Mutating a minibinder against a Flavobacterium DinB family protein

The target is a DinB family protein from Flavobacterium, possibly a single domain of it. The site is a broad, mostly helical surface that mixes hydrophobic patches with charged and polar side chains. The binder is a 68-residue minibinder. All structures and binding effects described here are computed, and none has been measured.

Target sequence: MEKVVSRIEELLKKGTQVFMNLSDEQLEVKPSPEKWSKKEILGHLVDSAIHNLVRFTEAQYSAQPYKHRTYDQNELVLINDYQHKESEDLLVLWLAINRQIVSIISSASERILRIPIQFTDGTTADMRFLMTDYADHLEHHLRQLDRNHMTR

Starting binder: MKLTPEQIQELIQLIQNGIRNGFSPSFIFIIAANFIALNASGDDVDVDLSDDGDDDDDDDDDDAFYFQ

The two are predicted to dock like this:
Amino acid sequence: MEKVVSRIEELLKKGTQVFMNLSDEQLEVKPSPEKWSKKEILGHLVDSAIHNLVRFTEAQYSAQPYKHRTYDQNELVLINDYQHKESEDLLVLWLAINRQIVSIISSASERILRIPIQFTDGTTADMRFLMTDYADHLEHHLRQLDRNHMTR
Amino acid sequence: MKLTPEQIQELIQLIQNGIRNGFSPSFIFIIAANFIALNASGDDVDVDLSDDGDDDDDDDDDDAFYFQ
Repeated sequence: MEKVVSRIEELLKKGTQVFMNLSDEQLEVKPSPEKWSKKEILGHLVDSAIHNLVRFTEAQYSAQPYKHRTYDQNELVLINDYQHKESEDLLVLWLAINRQIVSIISSASERILRIPIQFTDGTTADMRFLMTDYADHLEHHLRQLDRNHMTR
Repeated sequence: MKLTPEQIQELIQLIQNGIRNGFSPSFIFIIAANFIALNASGDDVDVDLSDDGDDDDDDDDDDAFYFQ
């Protein structure tokens, strides 16, 4: 898990650099009414961090297999109204939750990593996969933050 | 716990970008401290977030690939 921890820490660093290089105007541009702005993407990453911190901790004391629960990403972005939130507050929150995620992943024993996870579609994996997938999802959306959606 | 010259330059650029984009001094201070802490962990995993040169659909329906 050292590689996953190091990968998440580097993603946090790169995401911070990308974010600090953007103005509020750039963060608030919506590519279309149906697509998230970069601020809303950051808000979604806050939601993902919250739910995954719960998953990574709750699974350690739950009956096995741990039943993975989804959340409605579009509804949460709207309910939290990330488009109109202070982007500074979102970045601070994102970093704080991810510091705790790094701590939990860093301390996960092999017993914890082998906890079986059952997804809503009936497929199964383990905690190692779920923690690795968190880094994959984080990278996916951070690439969206780095992309230029402004007209050239 | 020393930052490399490259890490120091990255930190300087981070602060300058925050000033340029009008972020508050207290926020810039918090972000700088966090950046130093992230580099102090001692890992130099290379992550490139730049464009993959792909004209991909950025559709959020990629949820099936990621478990969010």

Each candidate mutates the running best, initially the starting binder, and is compared with it.

Candidate 1, Arg20Leu + Leu49Val + Tyr66Gln + Phe67Asn, is predicted to be severely damaging. No reliable pose emerges, so the cause is unclear. The binder gives up two aromatic loop residues at once: Tyr66, which lies against target Asp136, His137 and His140, and Phe67, which meets target Phe119 and Phe129.

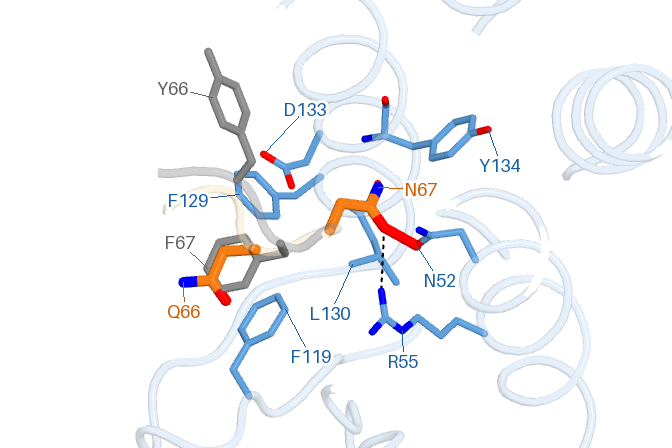
Phe67Asn and Tyr66Gln near target Arg55, Phe119, Phe129 and Asp133, with old side chains gray, new ones orange and target residues blue. In every panel, a dashed line is a polar contact in that particular model; the text follows the consensus of the predictions, so the two can differ.

With candidate 2, Asn17Tyr + Phe35Ala + Leu49Glu + Phe67Trp, predicted affinity decreases sharply. Again the complex cannot be modelled with confidence. Alanine removes the ring that rests on target Lys13 and Gln17, and glutamate could bring a negative charge near target Asp146, but neither effect is isolated.

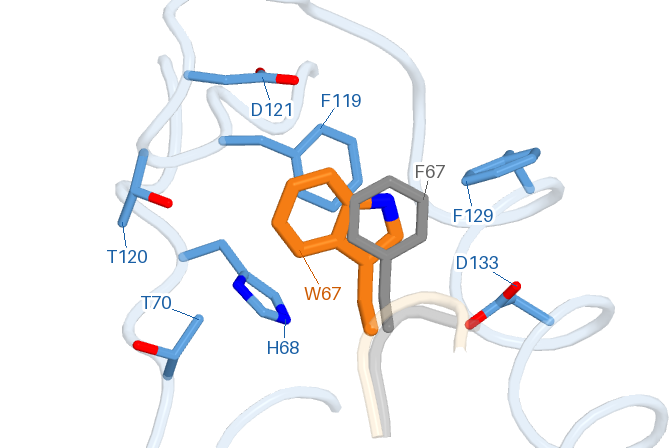
Phe67Trp with target His68, Phe119, Phe129 and Asp133.

Candidate 3, Leu49Phe, is predicted to be tolerated, with no real gain. In this binder loop, leucine touches target Lys14, Leu142 and Asp146, and phenylalanine adds Leu11 and Arg143. There seems to be room for a larger hydrophobic group but little reward for it, and leucine stays.

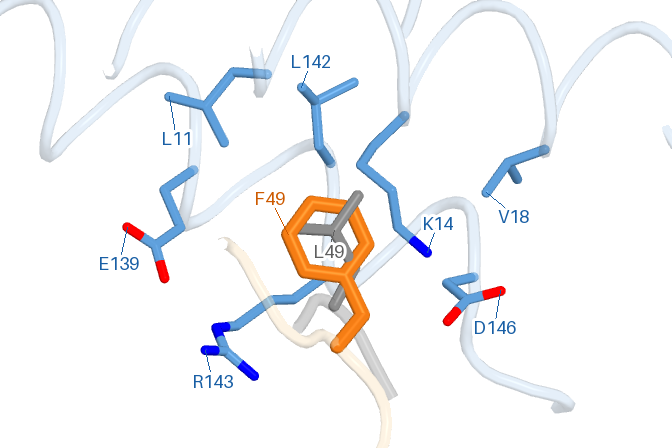
Leu49Phe among target Leu11, Lys14, Leu142, Arg143 and Asp146.

Candidate 4, Phe35Leu + Asn39Phe + Ser41Asp + Phe67Trp, is computed to be strongly unfavorable. Binder Leu35 no longer reaches target Gln17, and Phe39 cannot make asparagine's hydrogen bond to target Lys13. Binder Asp41 replaces a hydrogen bond to target Glu9 with a close approach of like charges, while Trp67 keeps the aromatic contacts. Lost polar pairing and repulsion plausibly contribute.

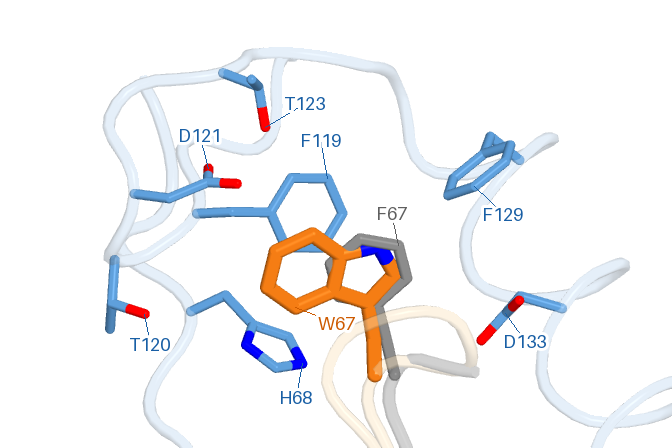
Phe67Trp beside target His68, Phe119, Asp121 and Phe129.

For candidate 5, Leu14Ile + Asn17Asp + Asp59Asn + Tyr66Lys, predicted affinity is higher. Binder Lys66 leaves tyrosine's spot by target His137 and His140 to form a salt bridge with target Asp121. In the binder's first helix, Ile14 keeps target Gln17 and Met20 but loses Thr16, and Asp17 trades a hydrogen bond to target Asn21 for contact with Met20. Binder Asn59 sits more closely against target Lys35. The salt bridge is an appealing explanation, though no mutation can be credited alone. All four are carried forward in the new running best.

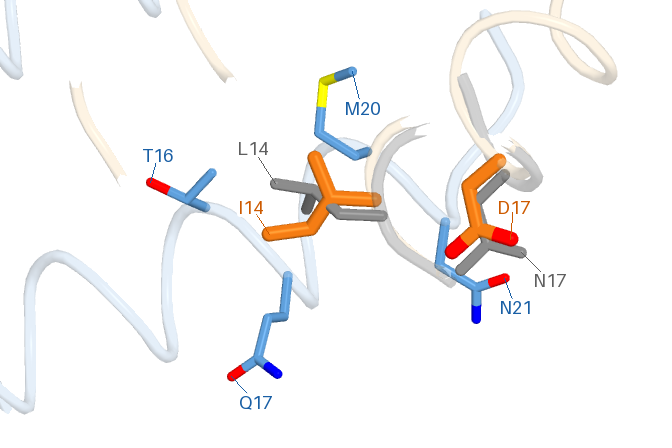
Leu14Ile and Asn17Asp with target Thr16, Gln17, Met20 and Asn21.

Candidate 6, Ile31Phe, is predicted to diminish binding drastically. Isoleucine in the binder's second helix nestles against target Met20 and Leu91, and with phenylalanine no dependable pose is found. The ring may be too bulky for this spot, even though it is also hydrophobic.

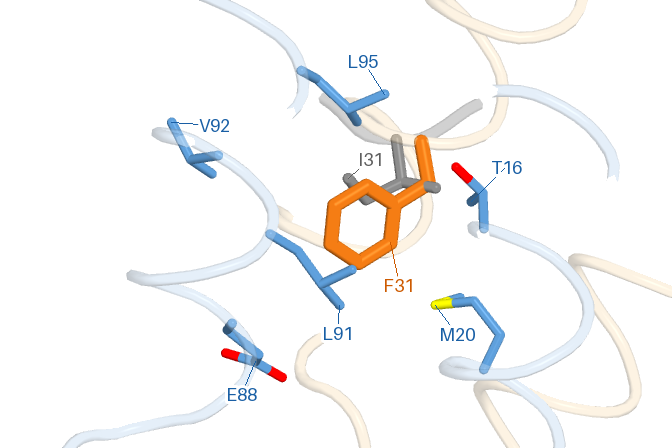
Ile31Phe near target Met20, Leu91, Val92 and Leu95.

Candidate 7, Gln68Asn, leaves predicted affinity about level and is not kept. The binder's terminal residue still touches target Tyr71 and hydrogen-bonds to Gln73, while the backbone bonds around it rearrange. Either amide appears to serve.

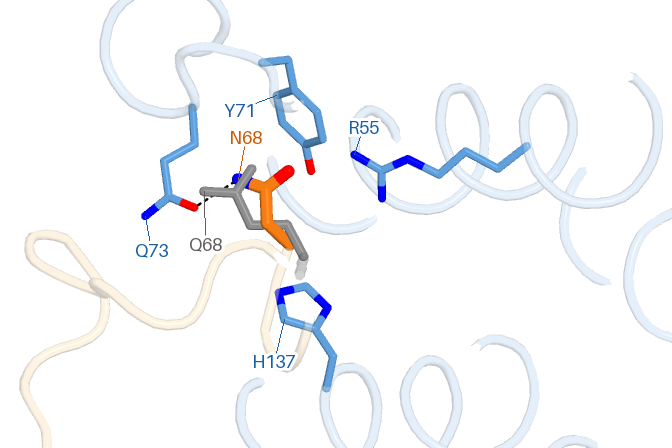
Gln68Asn with target Arg55, Tyr71, Gln73 and His137.

Predicted affinity is far lower for candidate 8, Asp17Gln + Asn21Val + Asn39Glu + Gln68Thr. Without a trustworthy pose, only the old contacts offer clues. Valine cannot reproduce the side-chain hydrogen bonds from binder Asn21 to the backbone of target Met20 and Leu22, which may be part of the cost.

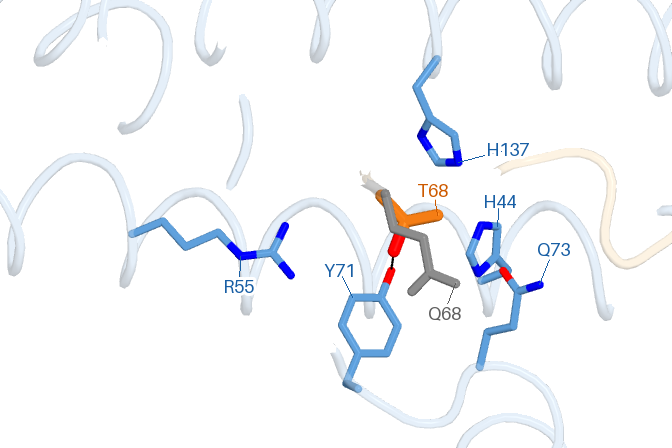
Gln68Thr near target Arg55, Tyr71 and Gln73.

Candidate 9, Phe23Lys + Phe27Leu + Phe35Asn + Leu49Arg, is predicted to be highly damaging. Its placement on the target is uncertain. It strips three binder rings from the surface around target Gln17, Met20 and Leu91 and puts a charge where leucine met target Leu142, so lost hydrophobic contact is a reasonable guess.

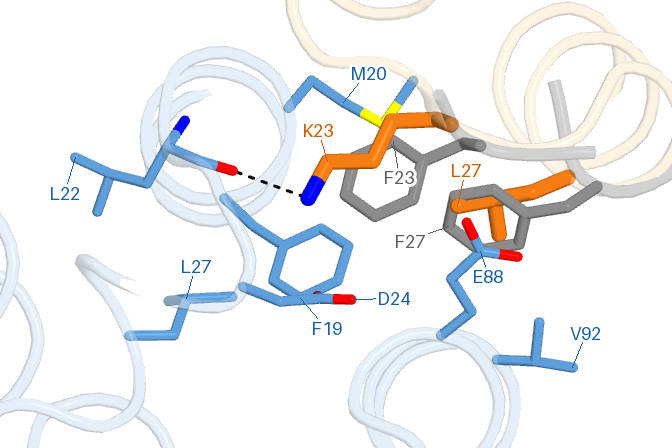
Phe23Lys and Phe27Leu near target Phe19, Met20, Glu88 and Val92.

Candidate 10, Phe23Tyr, is computed to be neutral. The ring, in the loop between the binder's first two helices, keeps target Met20 and Glu88, loses Phe19 and gains a hydrogen bond to the backbone of Leu22. These changes may cancel, and the running best stands.

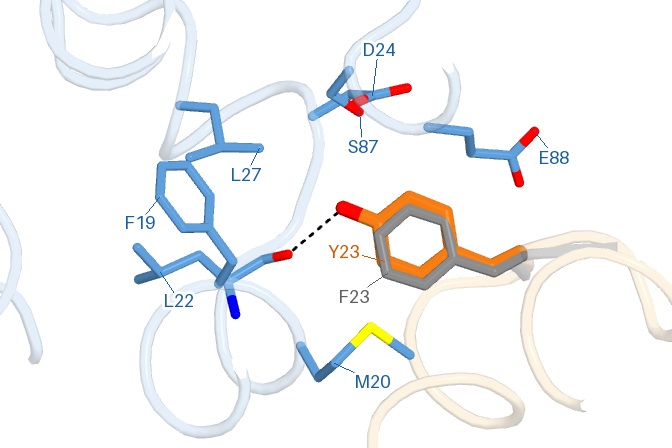
Phe23Tyr with target Phe19, Met20, Leu22 and Glu88.

Predicted affinity decreases steeply with candidate 11, Ile28Phe + Asn39Trp + Val45Leu + Phe65Tyr. Every side chain grows, including binder Phe65, which in the running best lies against target Asp136, His137 and His140. Crowding is possible, as is a cost from losing the hydrogen bond to target Lys13, but there is no credible pose to check.

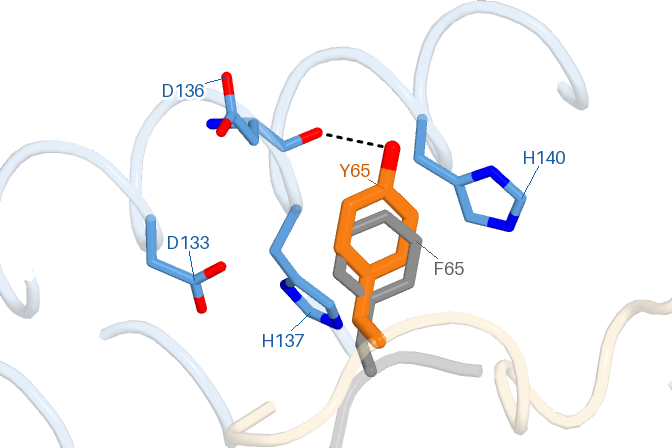
Phe65Tyr near target Asp133, Asp136, His137 and His140.

Candidate 12, Asp60Glu, is predicted to be tolerated without benefit and is set aside. Aspartate in the binder's third helix only grazes target Lys35 and Gln144, and glutamate makes no lasting contact. This position seems peripheral.

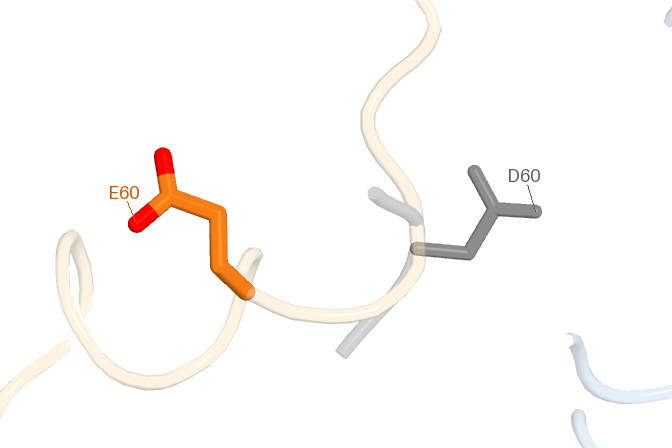
Asp60Glu, with the old binder laid onto the new pose and no target residue close enough to draw.

Candidate 13, Asp62Gln, makes little difference to predicted affinity. Binder Asp62 hydrogen-bonds to target His44, His137 and His141, whereas glutamine touches Trp36 and bonds to Gln73 and Asn74. The new partners may compensate for the histidines, and aspartate remains.

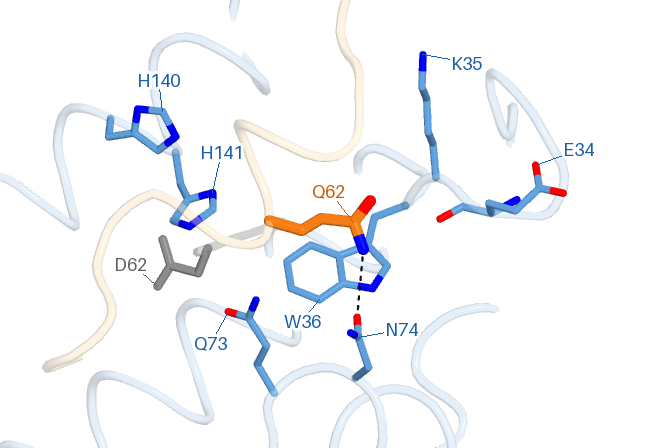
Asp62Gln with target Trp36, Gln73, Asn74 and His141.

Candidate 14, Phe23Arg, is predicted to boost binding. Arginine gives up the ring's contacts with target Phe19 and Met20 but still lies along Glu88. It forms a salt bridge with target Asp24 and hydrogen bonds to Ser87 and the backbone of Leu22, and binder Ser24 gains a hydrogen bond to target Glu88. Tyrosine reached the same backbone without a gain, which suggests that the charge and wider polar network matter. The lysine in candidate 9 came with other mutations, so it does not test charge alone. Arg23 joins the running best.

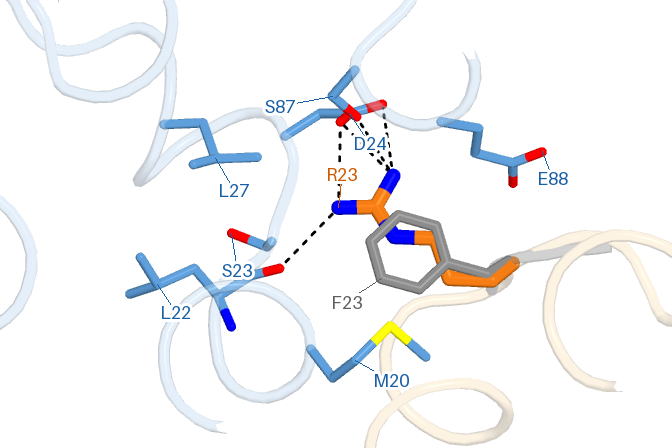
Phe23Arg among target Leu22, Asp24, Ser87 and Glu88.

With candidate 15, Arg20Gln, predicted affinity is essentially unchanged. Arginine in the binder's first helix hydrogen-bonds to target Asn21, while glutamine finds no stable partner. That bond apparently contributes little, though arginine is retained.

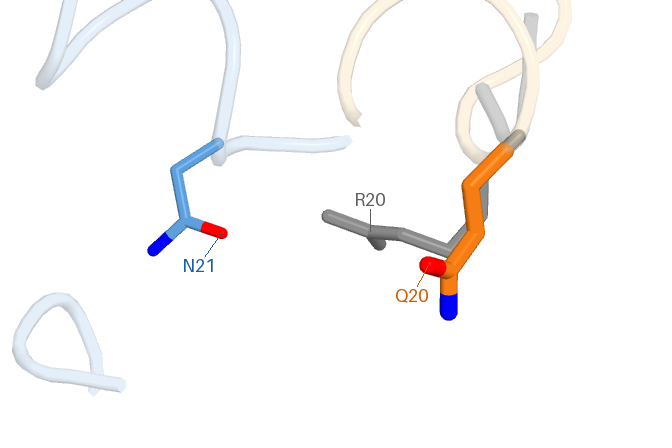
Arg20Gln beside target Asn21.

Candidate 16, Arg20His + Phe27Asn + Asn34Gln + Asp43Leu, is computed to be very unfavorable. Binder Asn27 hydrogen-bonds to target Asp89 but abandons phenylalanine's contacts with Met20, Leu91 and Val92. Binder His20 loses target Asn21, while Gln34 and Leu43 pick up contacts around target Leu95 and Ser6, respectively. Since the bond at position 20 looks dispensable, uncovering the hydrophobic patch is the likelier cause, although it is not tested separately.

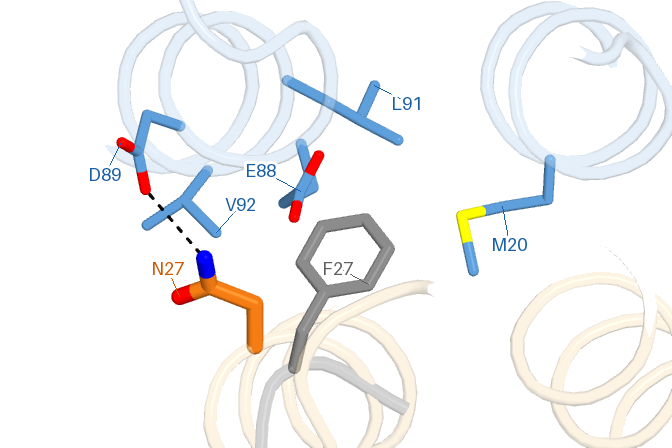
Phe27Asn with target Met20, Asp89, Leu91 and Val92.

For candidate 17, Arg23Phe + Asn39Ser + Val45Leu + Phe67Arg, predicted affinity is lower. Reverting binder position 23 undoes its polar network, Ser39 scarcely reaches target Lys13, and Leu45 keeps valine's contacts. Binder Arg67 leaves target Phe129 and Leu130 and pairs with Asp121, while binder Lys66 loses that same salt bridge. The reversion alone could explain a decline, so the effect of Arg67 is uncertain.

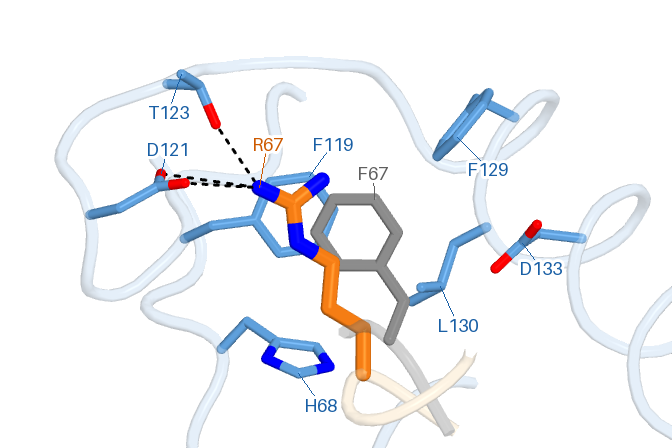
Phe67Arg with target Phe119, Asp121, Thr123 and Phe129.

Candidate 18, Leu38Ile, is predicted to be tolerated, with no improvement, and is not adopted. Leucine in the binder's second helix touches target Glu9, Leu12 and Lys13, and isoleucine keeps only Glu9. The lost contacts seem to matter little.

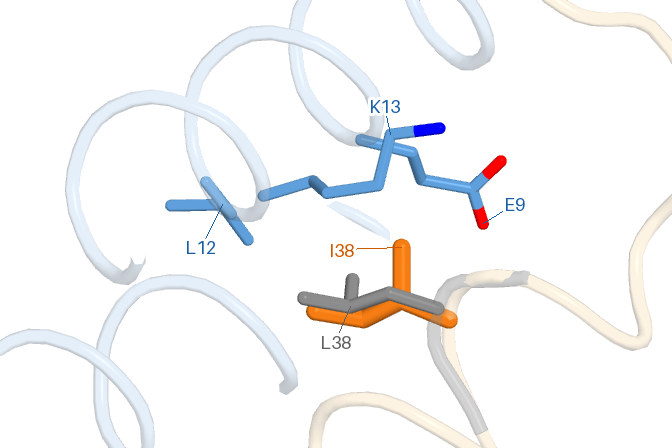
Leu38Ile near target Glu9, Leu12 and Lys13.

The overall best is candidate 14, which carries Leu14Ile + Asn17Asp + Phe23Arg + Asp59Asn + Tyr66Lys relative to the start. Its predicted affinity is far higher than the starting binder's, and its interface is modelled with confidence.

Final binder: MKLTPEQIQELIQIIQDGIRNGRSPSFIFIIAANFIALNASGDDVDVDLSDDGDDDDDNDDDDAFKFQ

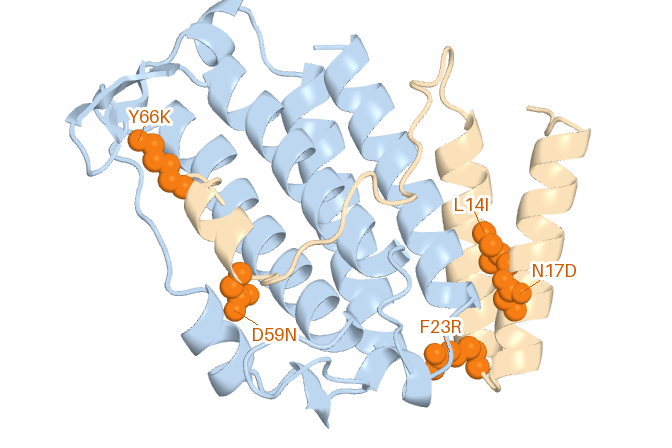
The whole final complex, with the target pale blue, the binder pale orange and side chains that differ from the start as orange spheres.

The predictions favor a binder that covers this target's hydrophobic patches and pairs with the charges at their edges. The clearest preferences are arginine at binder position 23, facing target Asp24 and Ser87, and isoleucine over phenylalanine at 31, against target Met20 and Leu91. Evidence from combined mutations supports keeping binder Phe27 on that same patch, Phe35 along target Lys13 and Gln17, and Phe67 by target Phe119 and Phe129. It also supports binder Lys66 near target Asp121, and polar side chains at 21, 39 and 41 that hydrogen-bond to the target. Binder position 49 accepts leucine or phenylalanine, and positions 20, 38, 60, 62 and 68 each tolerate a modest substitution. The models argue against an aromatic ring at 31 and, less firmly, against small polar replacements for the rings at 27, 35 and 67 or an acidic side chain beside target Glu9.